User: The target is a DUF2690 domain-containing protein from Streptomyces.

Target sequence: MHGCTGPGCDGLAPGALGCDRADAVVTLAEHRTEEGRRVQVRYGRDCRALWARASGLRAGDRFALRLPGAPARTAGPVGEEEAAGYLATLMTGVSGPDAAAGATACLLPVHGPEECAPVR

Starting antibody Fv: VH: EVQLQQSGADLVKPGASVKLSCTASGFTSTSYRMHWVKQRPEQGLEWIGRINMGSGKTKYDPKFQGKATITTDTSSNTAYLQLSSLTSEDTAVYYCASGEGSSSWLMDYWGQGTSVTVSS VL: DIQMTQSPASLSASVGETVTITCRASGNIDDSLAWYQQKQGKSPQLLVYSASRLADGVPSRFSGSGSGTQYSLKINSLQPEDFGSYYCQHTREEPYTFGGGTKLEIK

A model of the two together, with the target as the first chain:
């Protein structure tokens, strides 16, 4: 059971609407830094929505989901407590998993260059 | 277009060292990881470790610490695997494998393998 | 370190059958799982990454599934070229350990 679908998910949090259940989500892309930061493009099958998820962040880091034709979904800057766990951007609703072509998850560290993972 | 070319087979004596090479071509980035994988006769795959070809940073499976040393020559896009104090348990085919950029943790591309035989 | 338990170790099947190979991780790997095919005398080839994503050029009769600690590779309508060995590998954190492998043989 999920609380939104497609465009109805725009700008909403995946956890609050049941979109991120382990059996309903697919990881479409991932980037990992030498310092242990990770960022992923996540797709919720039930919600038909995309978001970025990150872990291993440092205080001050940001991360984003970018999809052509949609607003960027940026999270952070993260605090010390938040950096210890998984964090997610708000969602962008899509028509299906094929619409994720061109989606990109980016790490925006407080120091150093942006590093990104496009969906393959 | 990406290709990994490995050095030829080696027959070596116990107690010696051997240095295997893996030369990459077709990558568009200098910041990719080269992984090394061991396969003993009629056995499965073992991840030895990897090197970041841009930074030279390495990671190893603990059971290969002290046995394996991974290095790179950045000017020639070549990674090396050195095996020391060879025993019969080091008789195996050794593969290099890599993923590019955002997929650097994947092993998309594989070399042809190098056979090392340690004979008493 | 995370250990991978792969089953079965060997499997006999006929062309046209559907087969399933499983891997269990000793801890949550959060979909960080790859599947490889190795034909006799050849290098391994990536089939699936991120648990369910097919690598480029892999036929759609292959599919990966699972979450958490339990993962499967399914081959529908087995073809003669599908016989060989299959390995799972977690890619959650280094070291990226492999499962023990499954040898798929023609019946």
């Amino acid at each position: 059971m999920h609380g939104c679908t497609g465009p109805g998910c725009d700008g909403l949090a995946p956890g609050a609407l049941g979109c991120d259940r382990a059996d309903a989500v697919v990881t479409l892309a991932e980037h990992r830094t030498e310092e242990g930061r990770r960022v992923q493009v996540r797709y919720g099958r039930d919600c038909r929505a995309l978001w970025a998820r990150a872990s291993g962040l440092r205080a001050g880091d940001r991360f984003a989901l970018r999809l052509p034709g949609a607003p960027a979904r940026t999270a952070g800057p993260v605090g010390e407590e938040e950096a210890a766990g998984y964090l997610a951007t708000l969602m962008t609703g899509v028509s299906g998993p094929d619409a994720a072509a061109g989606a990109t998850a980016c790490l925006l560290p407080v120091h150093g260059p942006e590093e990104c993972a496009p969906v393959r | 277009e990406v290709q990994l070319q490995q050095s030829g087979a080696d027959l070596v004596k116990p107690g010696a060292s051997v240095k295997l090479s893996c030369t990459a071509s077709g990558f568009t980035s200098t910041s990719y990881r080269m992984h090394w994988v061991k396969q003993r006769p009629e056995q499965g795959l073992e991840w030895i470790g990897r090197i970041n070809m841009g930074s030279g940073k390495t990671k190893y499976d603990p059971k290969f610490q002290g046995k394996a040393t991974i290095t790179t020559d950045t000017s020639s896009n070549t990674a090396y695997l050195q095996l020391s104090s060879l025993t019969s348990e080091d008789t195996a085919v050794y593969y290099c494998a890599s993923g590019e950029g955002s997929s650097s943790w994947l092993m998309d591309y594989w070399g042809q393998g190098t056979s090392v035989t340690v004979s008493s | 370190d995370i250990q991978m338990t792969q089953s079965p170790a060997s499997l006999s099947a006929s062309v046209g059958e559907t087969v399933t190979i499983t891997c269990r991780a000793s801890g949550n790997i959060d979909d960080s799982l790859a599947w490889y095919q190795q034909k006799q005398g050849k290098s391994p080839q990536l089939l699936v990454y991120s648990a369910s994503r097919l690598a480029d050029g892999v036929p759609s009769r292959f599919s990966g599934s699972g979450s958490g600690t339990q993962y499967s590779l399914k081959i529908n309508s087995l073809q003669p070229e599908d016989f060989g060995s299959y390995y799972c590998q977690h890619t959650r954190e280094e070291p990226y350990t492999f499962g023990g492998g499954t040898k798929l043989e023609i019946k």

All effects on binding discussed here, like the structures behind them, are computed predictions, not measurements.

What does L:D31V/L:R92E do?

Model: This variant ranks higher and becomes the current lead. H: and L: mark the heavy and light chains, each numbered sequentially; unprefixed residues are the target's.

In CDR-L3, L:R92 hydrogen-bonds to R38 and Y86 but holds its positive charge close to R38. Glutamate trades those bonds for a salt bridge with R38, a plausible source of the gain, though the edits come together. In CDR-L1, position 31 only grazes V25, T27 and R42 either way, while L:D30 exchanges its bond to Y86 for a salt bridge with R42.

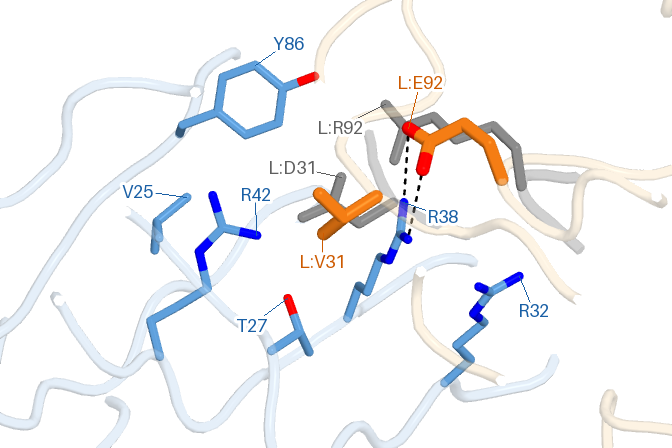
L:D31V/L:R92E near R38, R42 and Y86, with old side chains gray, new ones orange and target residues blue. Dashes in these pictures mark polar contacts in a single prediction; the text goes by what most predictions agree on, which may be fewer bonds.

User: What about H:S102N/H:L106E in CDR-H3?

Model: It ranks far lower than the current lead. H:S102 rests against A117, and H:L106 brushes R120. The variant has no reliable modelled pose, so contacts cannot show which edit is responsible.

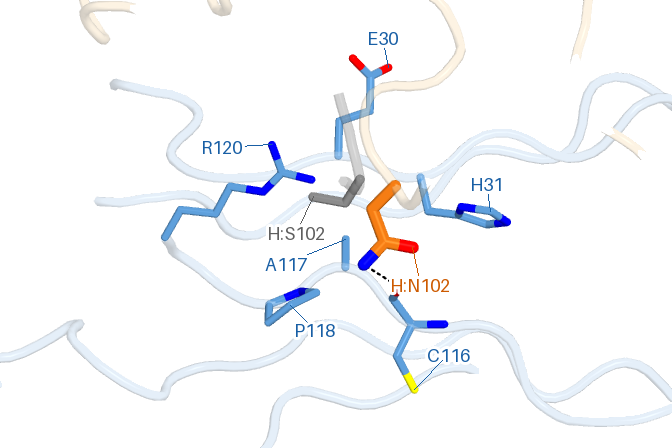
H:S102N with E30, H31, A117, P118 and R120.

User: And L:S50L in CDR-L2?

Model: Predicted binding is better, making this the current lead. Serine hardly reaches T27, whereas leucine packs against T27 and A29. Their methyl groups offer a small nonpolar patch, which the larger side chain probably covers better. L:S32 also gains a hydrogen bond to R32, and L:D30 switches from R42 back to Y86.

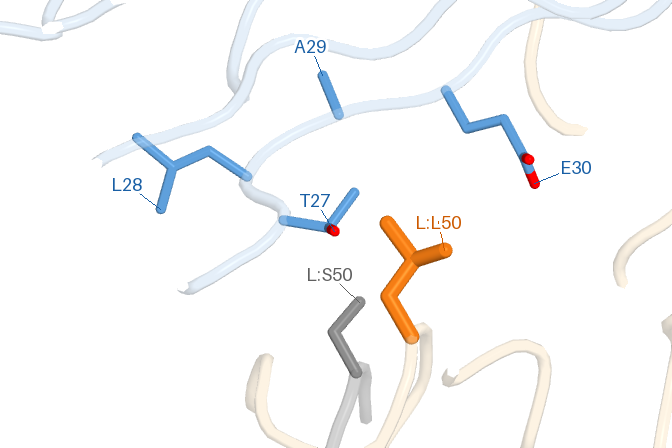
L:S50L beside T27, L28, A29 and E30.

User: How does the framework edit L:Y49V fare?

Model: The variant is predicted to bind far worse. The tyrosine lies against R120, while the shorter valine makes no lasting target contact. The salt bridge from H:D108 to R120 and the packing of H:S102 on A117 also disappear, suggesting that the ring supports this whole corner. New heavy-chain contacts with E30 and E34 do not compensate.

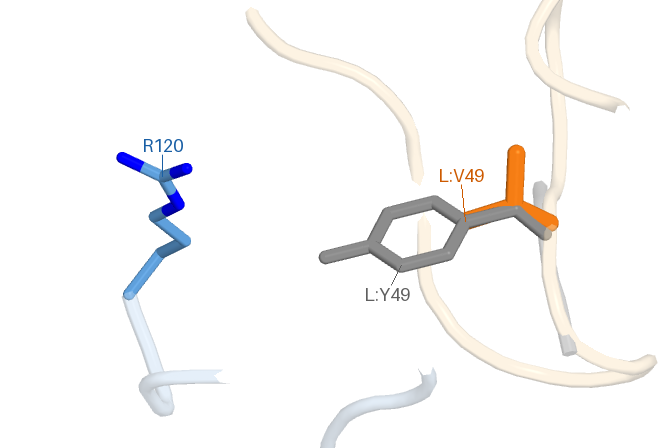
L:Y49V and the target's R120.

User: What happens with L:S32D/L:L50S?

Model: This pair ranks far lower. In CDR-L1, L:S32 hydrogen-bonds to R32 and R38. Aspartate forms salt bridges with both, but also sits near the negative E30. Meanwhile, serine at position 50 gives up the packing on T27 and A29. Repulsion and lost packing may both outweigh the new bridges.

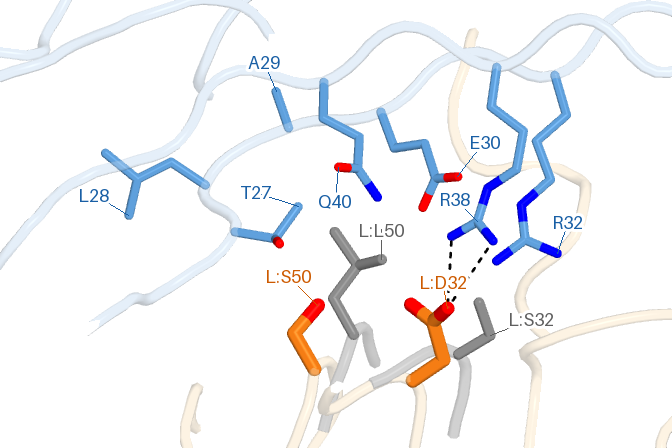
L:S32D/L:L50S among T27, A29, E30, R32 and R38.

User: What does L:R53W/L:E92Y give?

Model: Far worse predicted binding. In the current lead, L:R53 of CDR-L2 packs against L28, and L:E92 pairs with R38. Tyrosine cannot supply that negative charge, but no dependable pose emerges, so neither edit can be singled out.

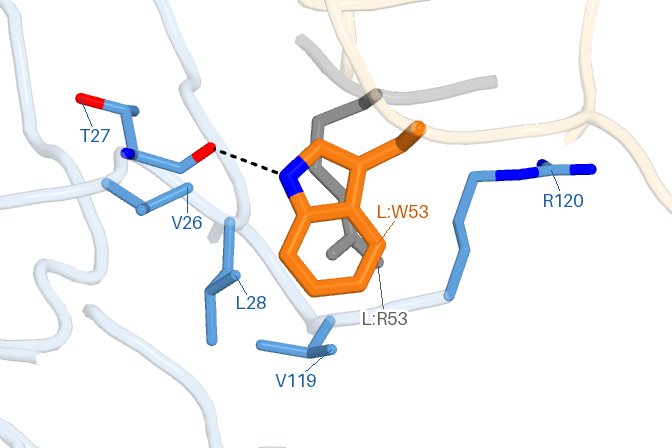
L:R53W with V26, T27, L28 and R120.

User: How about L:S32A/L:S52G?

Model: The variant ranks lower. Without a hydroxyl, alanine loses the hydrogen bonds to R32 and R38. In CDR-L2, glycine loses only a faint touch on V26, though it may also loosen the loop. The missing bonds seem the likelier cost, despite a new backbone bond from H:S102 to H31.

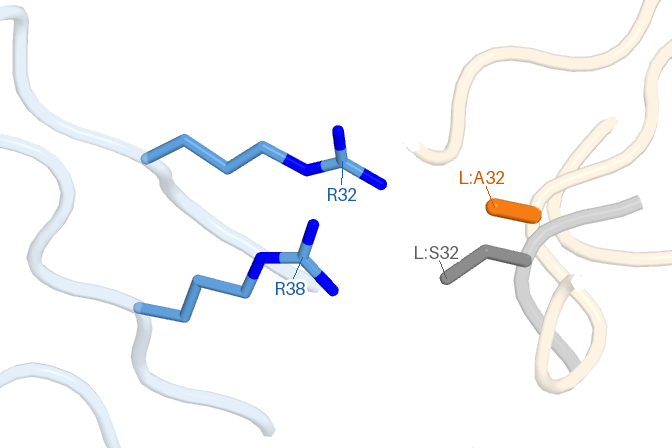
L:S32A next to R32 and R38.

User: And L:R53Y alone?

Model: It ranks far below the current lead. The arginine packs against L28, and with tyrosine the complex cannot be placed with confidence. This edit alone is enough for the drop, perhaps because a rigid ring cannot substitute for a long, flexible, charged side chain.

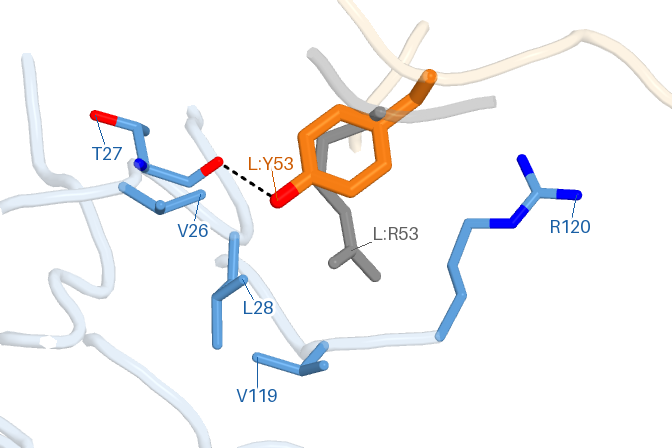
L:R53Y in the region of V26, T27, L28 and R120.

User: What is the effect of H:R33I/L:L50S?

Model: This variant is predicted to bind worse. In CDR-H1, H:R33 forms a salt bridge with E34, which the uncharged isoleucine merely grazes. Serine at light-chain position 50 bonds to the T27 backbone but loses leucine's packing. Both losses probably matter, and gains elsewhere, including a salt bridge from L:D30 to R42, do not make up for them.

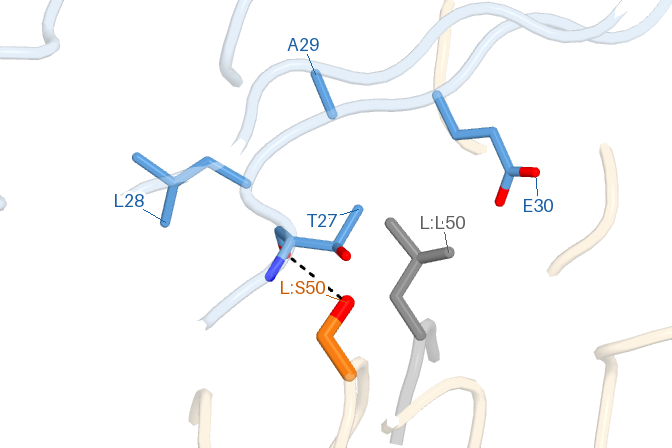
L:L50S alongside T27, L28 and A29.

User: What about H:W105D/L:V31D?

Model: It ranks higher and takes over as the current lead. The restored L:D31 now hydrogen-bonds to T27 and forms a salt bridge with R42, where valine only skims T27. In CDR-H3, tryptophan's packing on E30 and R32 gives way to an aspartate that scarcely meets R32.

The heavy chain also settles differently. H:S102 moves from A117 to A29, H:R33 bonds to the R32 backbone, and H:K57 pairs with E35. L:Y49 and H:D108 lose their hold on R120, so those contacts are dispensable in this arrangement. Removing the bulky ring may allow the shift, but neither edit is tested alone.

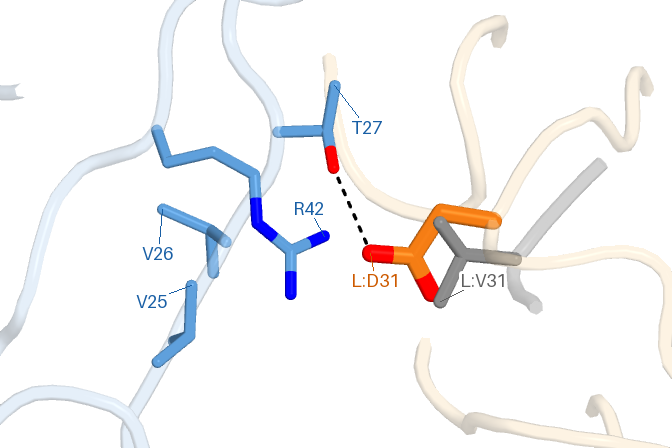
L:V31D near V25, T27 and R42.

User: How does H:S102A/H:S103I compare?

Model: Predicted binding is worse. Alanine keeps the packing on A29 and the backbone pairing with E30, but loses serine's hydrogen bonds to the backbones of P118 and R120. It packs on R120 instead, isoleucine adds packing on E30, and H:D108 regains its salt bridge. The hydroxyl may be worth more than these additions, although isoleucine beside an acidic residue could also be a cost.

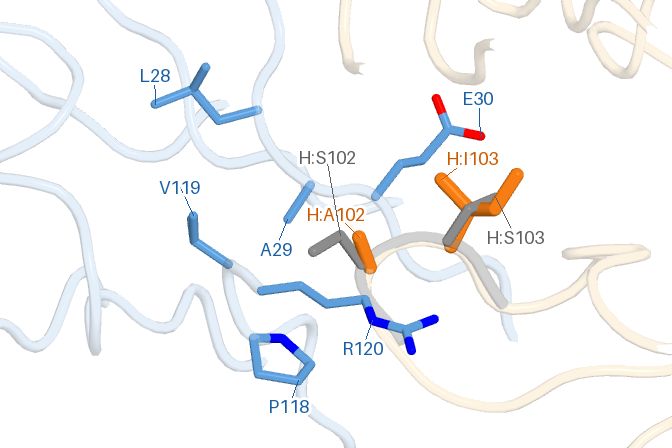
H:S102A/H:S103I with A29, E30, P118 and R120.

User: And H:N52T/L:Y96Q?

Model: The pair ranks lower. In CDR-H2, threonine keeps asparagine's hydrogen bond to E34, and in CDR-L3, glutamine loses only tyrosine's light touch on R32. These changes explain little. The cost may be indirect, since the links from H:K57 to E35, L:D30 to Q40 and L:D31 to T27 all vanish.

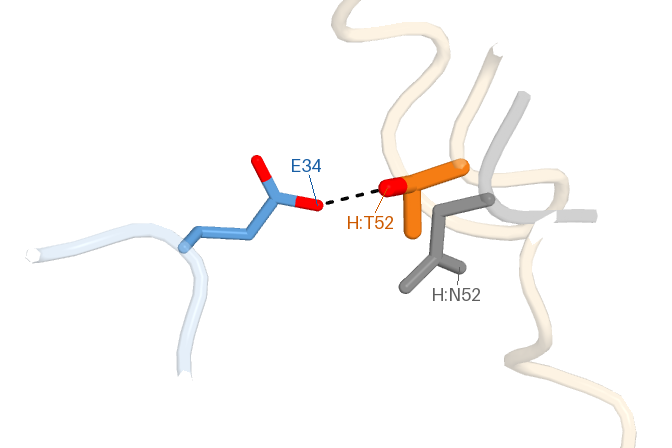
H:N52T beside E34.

User: What does H:S102R/L:L50S do?

Model: It is predicted to bind far worse. Arginine makes a backbone bond to H31 but loses serine's contacts with A29, E30, P118 and R120, and nearby H:S104 lets go of E30, H31 and R32. Arginine may simply be too large to let the loop lie against this strand. Light-chain position 50 also trades its packing on T27, A29 and E30 for a bond to the T27 backbone, so the cost may be shared.

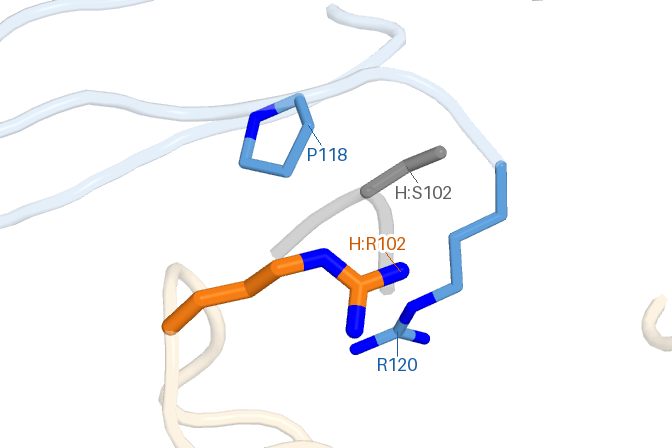
H:S102R near P118 and R120, with the old binder laid onto the new pose.

User: What about L:S52T/L:R53W?

Model: This variant ranks far lower. Threonine, like serine, only brushes V26. Tryptophan packs on V26 and L28 and bonds to the T27 backbone, replacing arginine's bond to the L28 backbone. The bonds from H:S102 to P118 and L:D31 to T27 are lost. The contacts hardly explain so large a drop, but it fits the other variants with a ring at position 53.

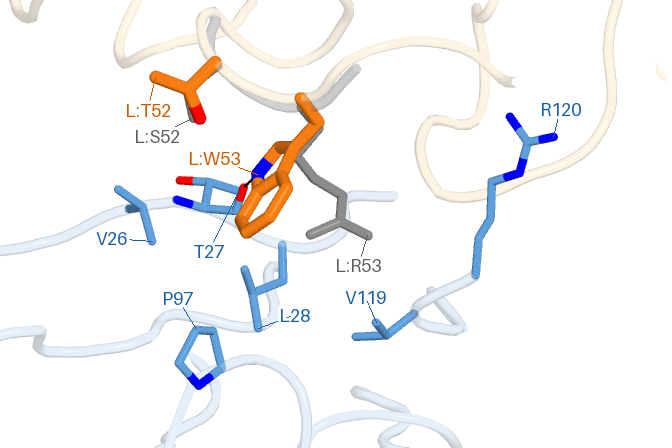
L:S52T/L:R53W with V26, T27, L28 and R120.

User: Which design is best overall?

Model: The one carrying H:W105D/L:S50L/L:R92E, with L:D31 back as it starts. It ranks far higher than the starting antibody, and its interface is modelled with confidence.

Final sequence: VH: EVQLQQSGADLVKPGASVKLSCTASGFTSTSYRMHWVKQRPEQGLEWIGRINMGSGKTKYDPKFQGKATITTDTSSNTAYLQLSSLTSEDTAVYYCASGEGSSSDLMDYWGQGTSVTVSS VL: DIQMTQSPASLSASVGETVTITCRASGNIDDSLAWYQQKQGKSPQLLVYLASRLADGVPSRFSGSGSGTQYSLKINSLQPEDFGSYYCQHTEEEPYTFGGGTKLEIK

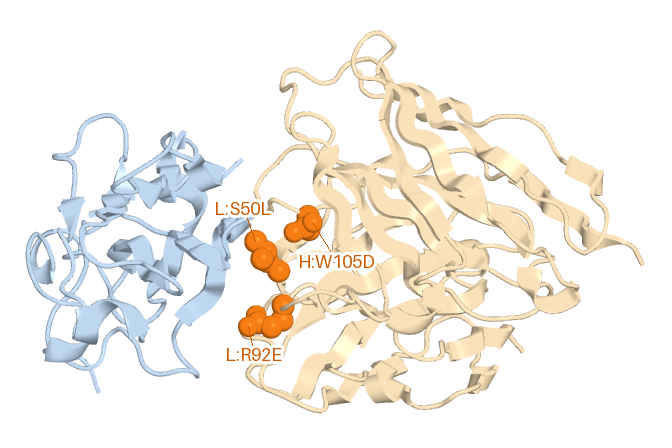
The whole final complex, with the target pale blue, the binder pale orange and side chains that differ from the start as orange spheres.

User: What does this target want from a binder?

Model: The predictions favor matching charges on separate patches. L:D30, L:D31 and L:E92 supply acids for the basic patch of R38, R42 and R53. H:R33, H:R50 and H:K57 supply positive charges for E34 and E35, helped by a hydrogen bond from H:N52.

Along the strand from T27 to R32, they favor nonpolar packing from L:L50, the long side chain of L:R53 against L28, and small hydroxyl-bearing residues at L:S32, H:S102 and H:S104. The best design also has aspartate in place of H:W105, though that edit's own contribution is unresolved.

The clearest things to avoid are an aromatic ring in place of L:R53 and shrinking L:L50 to serine or L:Y49 to valine, the latter tested only while it packs on R120. Paired edits also argue against larger residues at H:S102, removing the hydroxyls of H:S102 or L:S32, losing the charge of H:R33, and placing an acid at L:S32, close to E30.